# Shaping a minibinder against a YceI family protein

The starting design is a 93-residue helical minibinder that lays its second and third helices across strands of a YceI family protein from Bacteroidota.

Target sequence, possibly a single domain: MKIRIIALIVMSMAIQSLMAQKYVTKTGRIRFYSDTPMEKIEGVNQQVNSAFDLATGQMVFKVLMKSFGFEKALMQEHFNENYAESDKFPNAIFKGTVAGLQSIDFLKDGKHNVEVGGDLTIHGVTQKVKTTATLESRGGKIIGHAVFNVNPKDYGINIPTAVVKQIAETIEVTVDATYDKMN

Starting binder: EEEEEEEDDSEEGKKKRKKRKKRKAKKELTQLMAELKLAVENAKKNGGKDLAKVKKYKKKVSKAYDAWAQFDDDDDDEEFEDAFYEHFLTYMP

Co-folded model of the target and the binder:
């Protein structure tokens, strides 16, 4: 009985420690970029929601598609109405895991390469993705960065032949997120 | 009692139908979150046994979140989203 009480106290303290290892942002940044000889197209979203557990590597993103901004207003309209269909599919979602965290001391400032893998849902279509990323511990914050490619066809996004020459078949996605500890 | 309303096709009518469906999806997600929490707690009491039920509810919660997230965001979502993230990080690993 006394050993079980001590074990419960230790487990309770461990649970509190795990809660202190949870991180969140509501201002994550996602940029997608298509560079062709005819036109450079860039969309930027700075209101991205993400949560991340440093102990387990569990990670989630929720991306409001209508929060993507474009230099040209007409391109933003086409993105939402013709490609993303943002009224039908308001959010893109990533649910996945960061690997390689056990060997990293995030109490010390530093930058580390990690692997991120999971399910990315865009336009109602889910694909498994895997990429390398960096996690930097700085001043009690975690700073995440990743670059990966997305093919719109993999997500059921059809681009007309006349437009394909102006938009690359593979879109470069850049993710930048500064996480704060979750209260 | 669920009644199929033939409300007008105005933007207000469409908005009300979507809001009702969103509320239904939120209710289902909330209930499944509670079921997953209970399944995890029971598995811990049994020395990590009965993991099939935990796996089942992890899948159900994940699917229900995707369904809820397919509705437009509104002002009430921030607090619920925070609660979901805490639950997700705690019980989905």
């Amino acid at each position: 009985m006394k050993i079980r009480i001590i074990a419960l106290i230790v487990m309770s303290m461990a649970i509190q420690s795990l809660m202190a290892q949870k991180y969140v942002t509501k201002t994550g940044r996602i940029r997608f970029y298509s560079d062709t000889p005819m036109e450079k197209i860039e969309g930027v979203n700075q209101q991205v929601n993400s949560a991340f557990d440093l102990a387990t590597g569990q990670m989630v993103f929720k991306v409001l598609m209508k929060s993507f901004g474009f230099e040209k207003a007409l391109m933003q309209e086409h993105f939402n109405e013709n490609y993303a269909e943002s009224d039908k599919f308001p959010n893109a979602i990533f649910k996945g895991t960061v690997a390689g965290l056990q060997s990293i001391d995030f109490l010390k400032d530093g930058k580390h390469n990690v692997e991120v893998g999971g399910d990315l849902t865009i336009h109602g279509v889910t694909q498994k993705v895997k990429t390398t990323a960096t996690l930097e511990s700085r001043g009690g914050k975690i700073i995440g960065h990743a670059v990966f490619n997305v093919n719109p066809k993999d997500y059921g996004i059809n681009i007309p032949t006349a437009v394909v020459k102006q938009i690359a078949e593979t879109i470069e996605v850049t993710v930048d997120a500064t996480y704060d500890k979750m209260n | 009692e669920e009644e199929e309303e033939e409300e007008d096709d105005s933007e207000e009518g469409k908005k009300k139908r979507k809001k009702r469906k969103k509320r239904k999806a939120k209710k289902e997600l909330t209930q499944l979150m509670a079921e997953l929490k209970l399944a995890v707690e029971n598995a811990k009491k049994n020395g990590g046994k009965d993991l099939a039920k935990v796996k089942k509810y992890k899948k159900k919660v994940s699917k229900a979140y995707d369904a809820w997230a397919q509705f437009d965001d509104d002002d009430d979502d921030e607090e619920f989203e925070d609660a979901f993230y805490e639950h997700f990080l705690t019980y989905m690993p």

All structures and binding effects here are computed, not measured.

The binder's Tyr65, Tyr85, Phe88 and Leu89 rest on a patch that includes target Ala51, Val60 and Ile93. Around it, acidic binder residues pair with target Lys26, Lys62 and Lys95. Each step changes the incumbent, the best design so far. Residues belong to the binder unless marked as the target's.

## Step 1

Problem: What happens when E81K+E86K reverses two charges on helix 3?

Solution: The pair is predicted to diminish binding sharply, and no reliable pose emerges. In the incumbent, Glu81 forms a salt bridge with target Lys62, while Glu86 rests against target Met19 and Met182. Lysine at 81 would replace attraction with repulsion, a plausible cause, although neither change is tested alone.

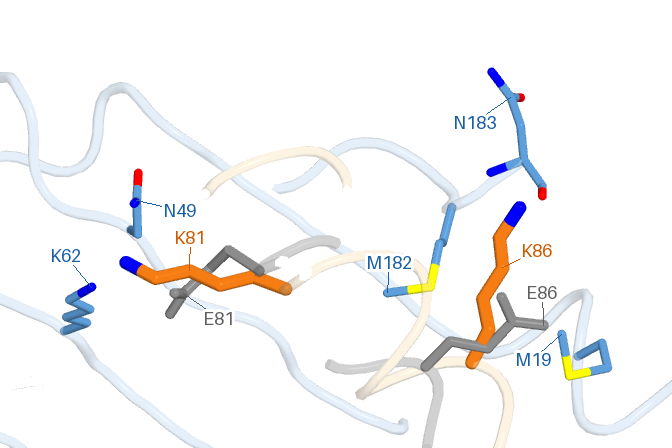
E81K+E86K laid onto the earlier pose near target Lys62, Met19 and Met182, with old side chains gray, new ones orange and target residues blue. Only one of the repeated predictions is pictured each time, with dashes for its possible hydrogen bonds; the text counts only contacts that most of the models share.

## Step 2

Problem: How does A25L+F88Y fare, enlarging a side chain in helix 1 and adding a hydroxyl in helix 3?

Solution: Affinity is expected to fall. Phe88 packs against target Gln58, Val60 and Lys95, but tyrosine keeps only the lysine contact. Its hydroxyl may suit this partly nonpolar site poorly. Position 25 makes no lasting target contact with either residue, though it could affect the fold.

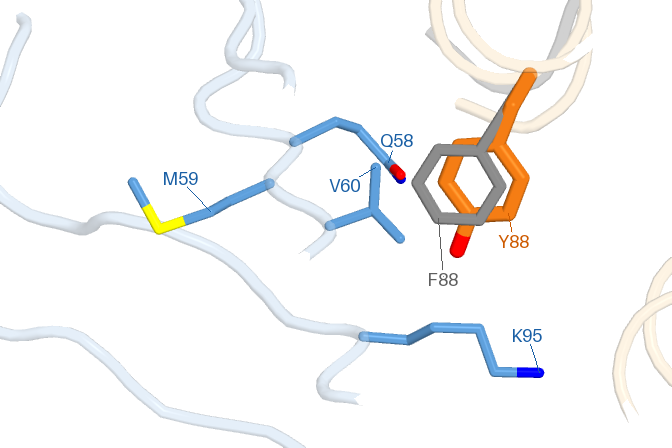
F88Y beside target Gln58, Met59, Val60 and Lys95.

## Step 3

Problem: What follows when Y65F+D66A removes a hydroxyl and a charge from helix 2?

Solution: These changes are predicted to diminish binding greatly, leaving the placement uncertain. Tyr65 normally lies against target Ile93, and Asp66 pairs with target Lys95. Phenylalanine keeps the ring but alanine cannot keep the salt bridge, so the lost charge is a reasonable suspect.

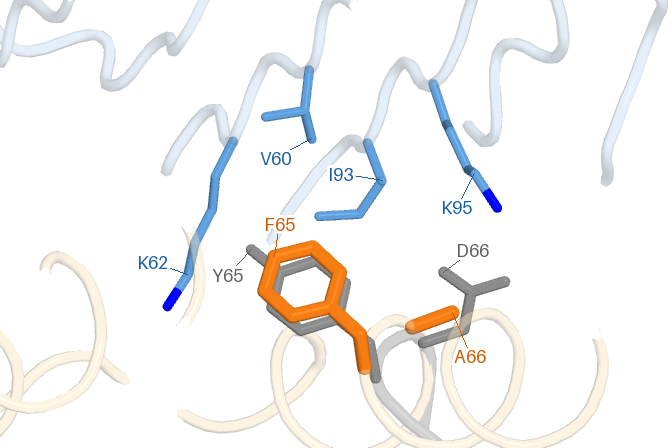
Y65F+D66A with target Val60, Lys62, Ile93 and Lys95.

## Step 4

Problem: What does S62P+Y85L do, placing proline in helix 2 and leucine in helix 3?

Solution: A large drop in affinity is expected, with no dependable pose. Ser62 hydrogen-bonds to target Lys95, and proline both removes its hydroxyl and tends to disrupt helices. Tyr85 spans target Asn49, Ala51 and Val60, which the shorter leucine may struggle to cover. Either could explain the loss.

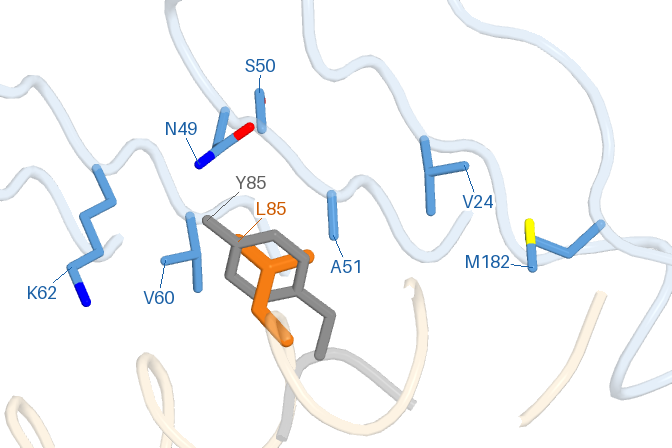
Y85L among target Val24, Asn49, Ala51 and Val60.

## Step 5

Problem: Can leucine stand in for tyrosine in helix 2, as Y65L?

Solution: This change alone is predicted to diminish binding severely, and the binder finds no clear position. Leucine is hydrophobic enough to meet target Ile93, so the site probably depends on tyrosine's flat ring, its reach or its hydroxyl.

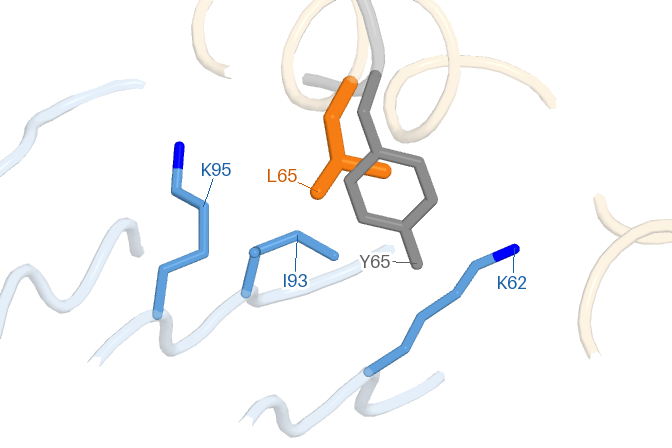
Y65L near target Lys62, Ile93 and Lys95.

## Step 6

Problem: How does the design respond to E86K+L89F, late in helix 3?

Solution: The combination is expected to reduce affinity. Phe89 keeps leucine's neighbors, target Lys22, Ala51, Phe52, Asp53 and Gln58. Lys86 retains target Met182 but loses target Met19. Tyr85 shifts from target Asn49 toward Met182, Tyr65 leaves target Ile93, and Phe88 leaves target Lys95. The bulkier ring may be nudging the binder out of place.

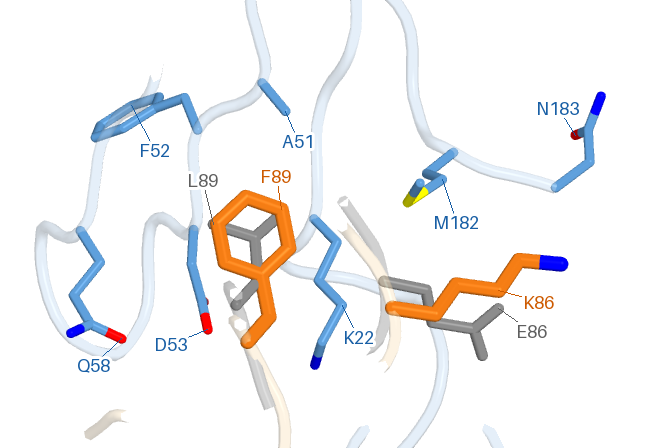
E86K+L89F with target Lys22, Ala51, Phe52 and Met182.

## Step 7

Problem: What comes of A69E, a longer, acidic side chain in helix 2?

Solution: Predicted binding diminishes steeply, and no convincing pose remains. Ala69 makes a backbone hydrogen bond with target Asn91. Glutamate has the same backbone, so the likely difficulty is fitting a large, charged group where the chains approach closely.

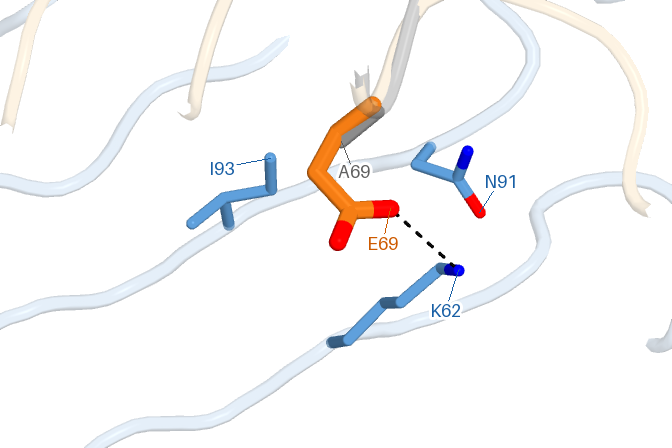
A69E beside target Lys62, Asn91 and Ile93.

## Step 8

Problem: What is the effect of L89R, which puts arginine in helix 3?

Solution: It is expected to reduce affinity greatly, leaving the complex poorly defined. Leu89 nestles against target Ala51 and Phe52. Arginine could in principle pair with target Asp53, but burying its charge near target Lys22 probably costs too much.

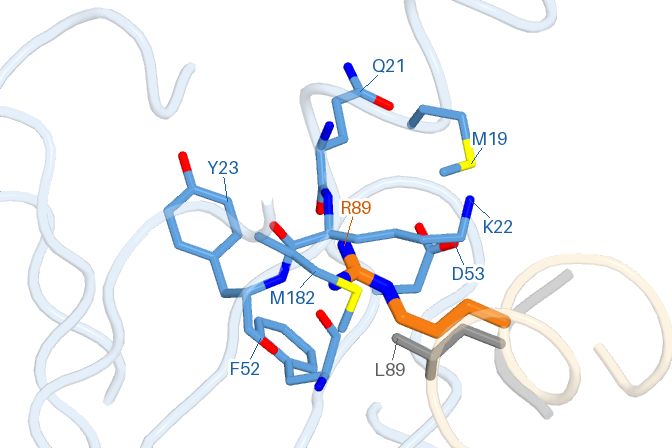
L89R laid onto the earlier pose, near target Lys22, Phe52 and Asp53.

## Step 9

Problem: What if the phenylalanine is paired with a shorter acid, in E86D+L89F?

Solution: Binding is predicted to diminish. Asp86 trades the methionine contacts for a salt bridge with target Lys22, and Asp82 reaches target Met182. Phe89 again keeps leucine's neighbors, while Tyr85 again loses target Asn49. The repetition casts suspicion on phenylalanine, although position 86 changes both times.

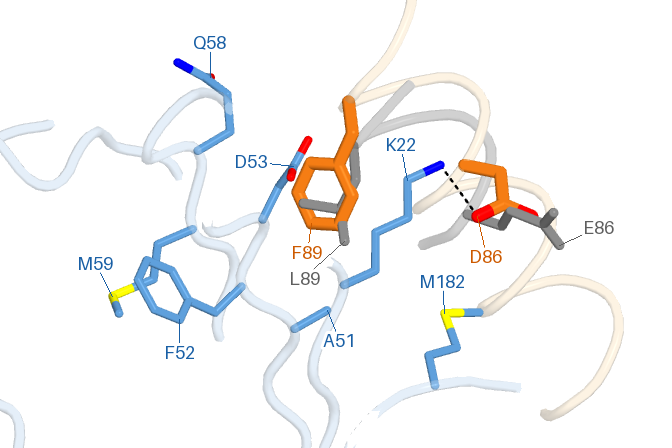
E86D+L89F with target Lys22, Ala51, Phe52 and Met182.

## Step 10

Problem: Where does E81N+P93K lead, neutralizing an acid and replacing the terminal proline?

Solution: Expected affinity declines, and the pose becomes uncertain. Asparagine cannot reproduce Glu81's salt bridge to target Lys62. Flexible lysine may also be a poor substitute for Pro93, whose ring rests on target Thr56 and Gln58. Their separate effects are unknown.

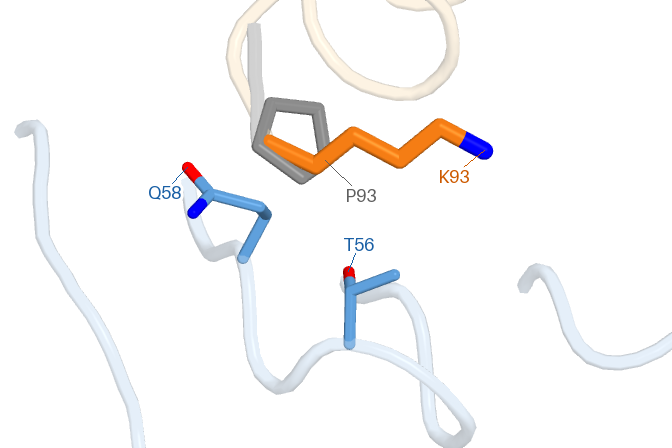
P93K beside target Thr56 and Gln58.

## Step 11

Problem: What happens when D66A+A69D moves an aspartate one turn along helix 2?

Solution: The move is predicted to diminish binding heavily, with no trustworthy pose. It removes the partner of target Lys95 and puts a charge at the close approach to target Asn91. Together with step 7, this suggests that position 69 accommodates acids poorly.

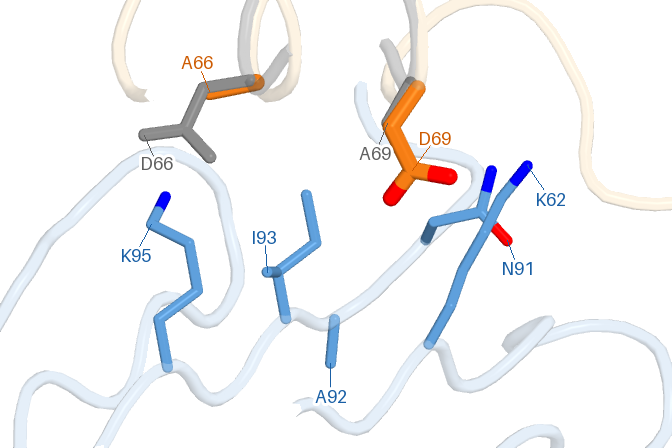
D66A+A69D laid onto the earlier pose, with target Asn91, Ile93 and Lys95.

## Step 12

Problem: How do two aromatic positions respond to Y65R+F88Y?

Solution: A major reduction in affinity is expected, and the placement is unresolved. Arginine brings a positive charge to target Ile93, between target Lys62 and Lys95. Since F88Y retained a pose in step 2, replacing Tyr65 is probably the larger problem.

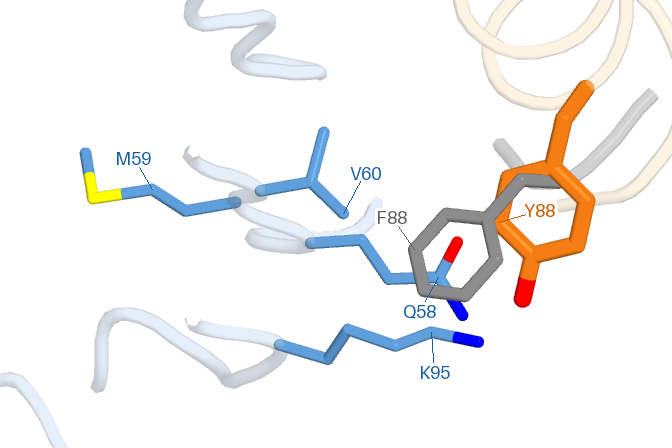
F88Y with target Gln58, Met59, Val60 and Lys95.

## Step 13

Problem: What results from D72E+L89K, a longer acid in the loop and a lysine in helix 3?

Solution: Together they are predicted to diminish binding drastically, without a settled pose. Asp72 only grazes target Pro90, whereas Leu89 is well surrounded. Echoing step 8, a positive charge seems ill suited to the site by target Ala51 and Phe52.

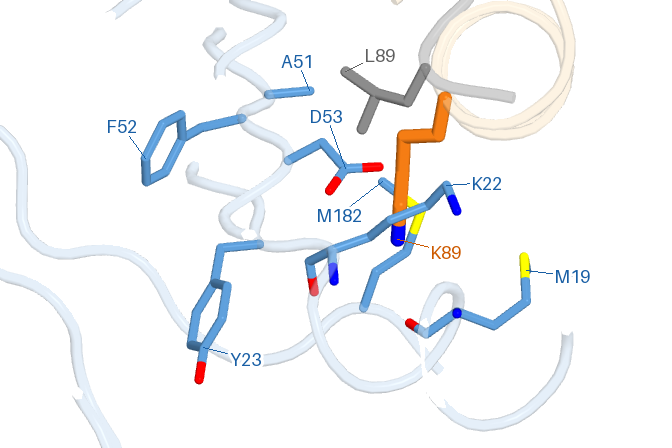
L89K laid onto the earlier pose, near target Lys22, Ala51 and Phe52.

## Step 14

Problem: What does E78D+H87V do, shortening two side chains in helix 3?

Solution: The pair is predicted to boost binding, and both changes enter the incumbent. Asp78 gives up glutamate's salt bridge and only brushes target Lys26. Position 87 has no persistent target contact before or after, and Tyr85 loses target Asn49.

Elsewhere, Asp73 meets target Leu64, Phe88 reaches target Met59, and Met92 gains a backbone hydrogen bond with target Gln58. The binder may settle differently, but the changed residues' own contacts do not explain the gain.

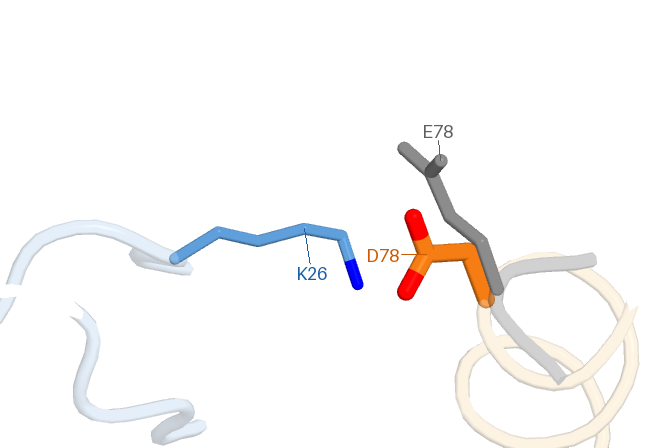
E78D beside target Lys26.

## Step 15

Problem: How does the new incumbent take E81L+P93S, in helix 3 and the tail?

Solution: Affinity is expected to drop substantially, with no reliable placement. Leucine offers target Lys62 neither a charge nor a hydrogen bond, and serine lacks the ring that rested on target Thr56 and Gln58. As in step 10, the two effects cannot be separated.

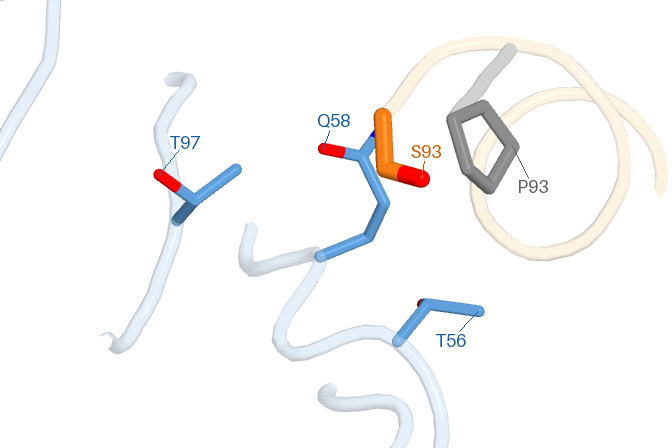
P93S near target Thr56, Gln58 and Thr97.

## Step 16

Problem: What follows from M92K, a positive charge in the tail?

Solution: This single change is predicted to boost binding strongly and joins the incumbent. Lys92 loses methionine's backbone hydrogen bond and only skims target Thr56, Gln58 and Thr97. Meanwhile, Lys58 hydrogen-bonds to target Gln58, Tyr65 reaches target Val60, and Asp78 packs against target Lys26. Phe88 loses target Gln58 and Met59, and Glu81 keeps its salt bridge to target Lys62 with less packing.

Lysine may suit this polar edge better and let the helices resettle, though its light contacts hardly account for so large a gain.

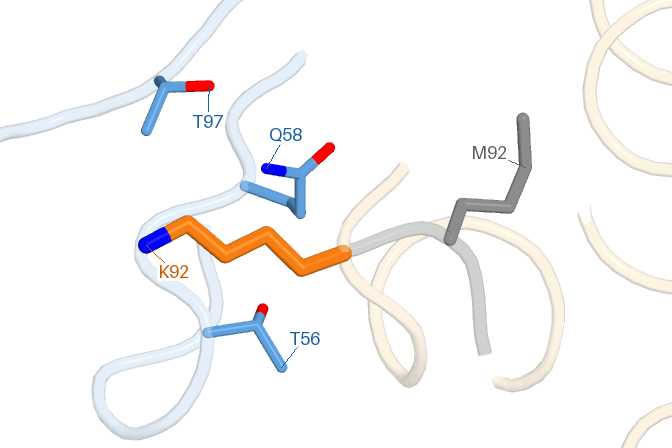
M92K near target Thr56, Gln58 and Thr97, with the old binder laid onto the new pose.

## Step 17

Problem: What happens when D75G+E81T removes acids from the loop and helix 3?

Solution: The changes are expected to enhance affinity, and both are kept. Asp75 had no stable target contact, while Gly75 lightly touches target Lys62 and Leu64. Thr81 gives up the salt bridge to target Lys62 and grazes target Lys26 and Asn49.

Asp73 also releases target Lys62, but Asp72 takes over that pairing and adds a backbone hydrogen bond with target Asn91. Ser62 gains one with target Lys95, while Tyr65 loses target Val60 and Ala69 loses target Ile93. Glycine may let the loop turn to supply the replacement acid, which could explain why losing Glu81 is tolerated here.

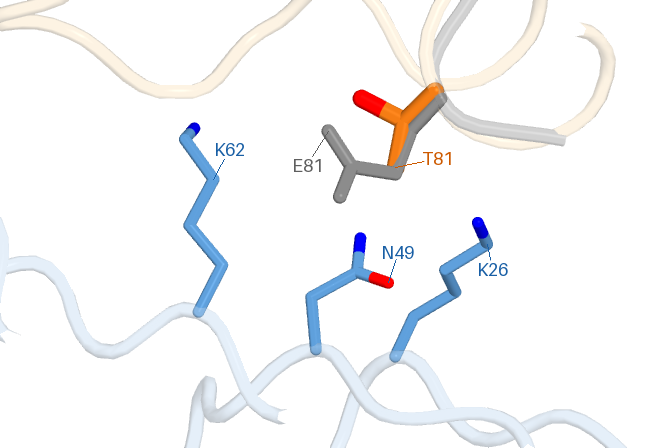
E81T with target Lys26, Asn49 and Lys62.

## The resulting design

The best design carries D75G+E78D+E81T+H87V+M92K. It is predicted to bind far more strongly than the start, with a confidently modelled interface.

Final binder: EEEEEEEDDSEEGKKKRKKRKKRKAKKELTQLMAELKLAVENAKKNGGKDLAKVKKYKKKVSKAYDAWAQFDDDGDDDEFTDAFYEVFLTYKP

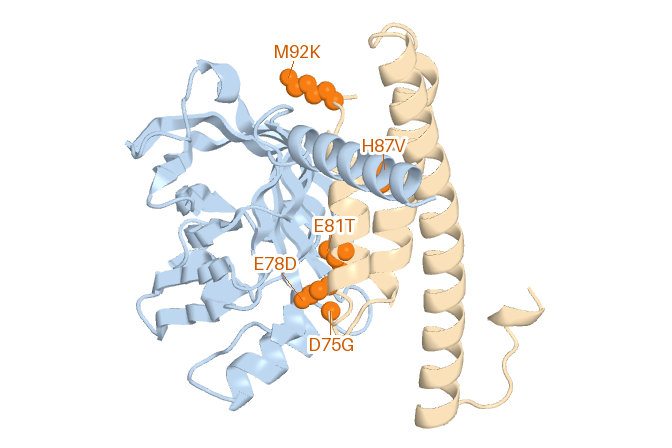
The final complex, with the target pale blue, the binder pale orange and side chains that differ from the start as orange spheres.

## What this target wants

The predictions favor an aromatic and hydrophobic center: Tyr65 on target Ile93, Phe88 on target Val60 and Lys95, and Leu89 on target Ala51 and Phe52. Tyr85 covers target Val24, Ala51 and Val60 and hydrogen-bonds to target Asn49.

Around that center, they favor acids facing the target's lysines: Asp66 for target Lys95, Asp82 for target Lys26, and Asp72 for target Lys62, a role Glu81 can also fill. Position 69 appears best kept small, and lysine is preferred over methionine at 92.

The clearest changes to avoid, each unfavorable alone in the models, are leucine at 65, glutamate at 69 and arginine at 89. Tyrosine at 88, phenylalanine at 89 and replacements for Ser62, Asp66, Tyr85 or Pro93 also look unfavorable, but were tried only alongside other changes.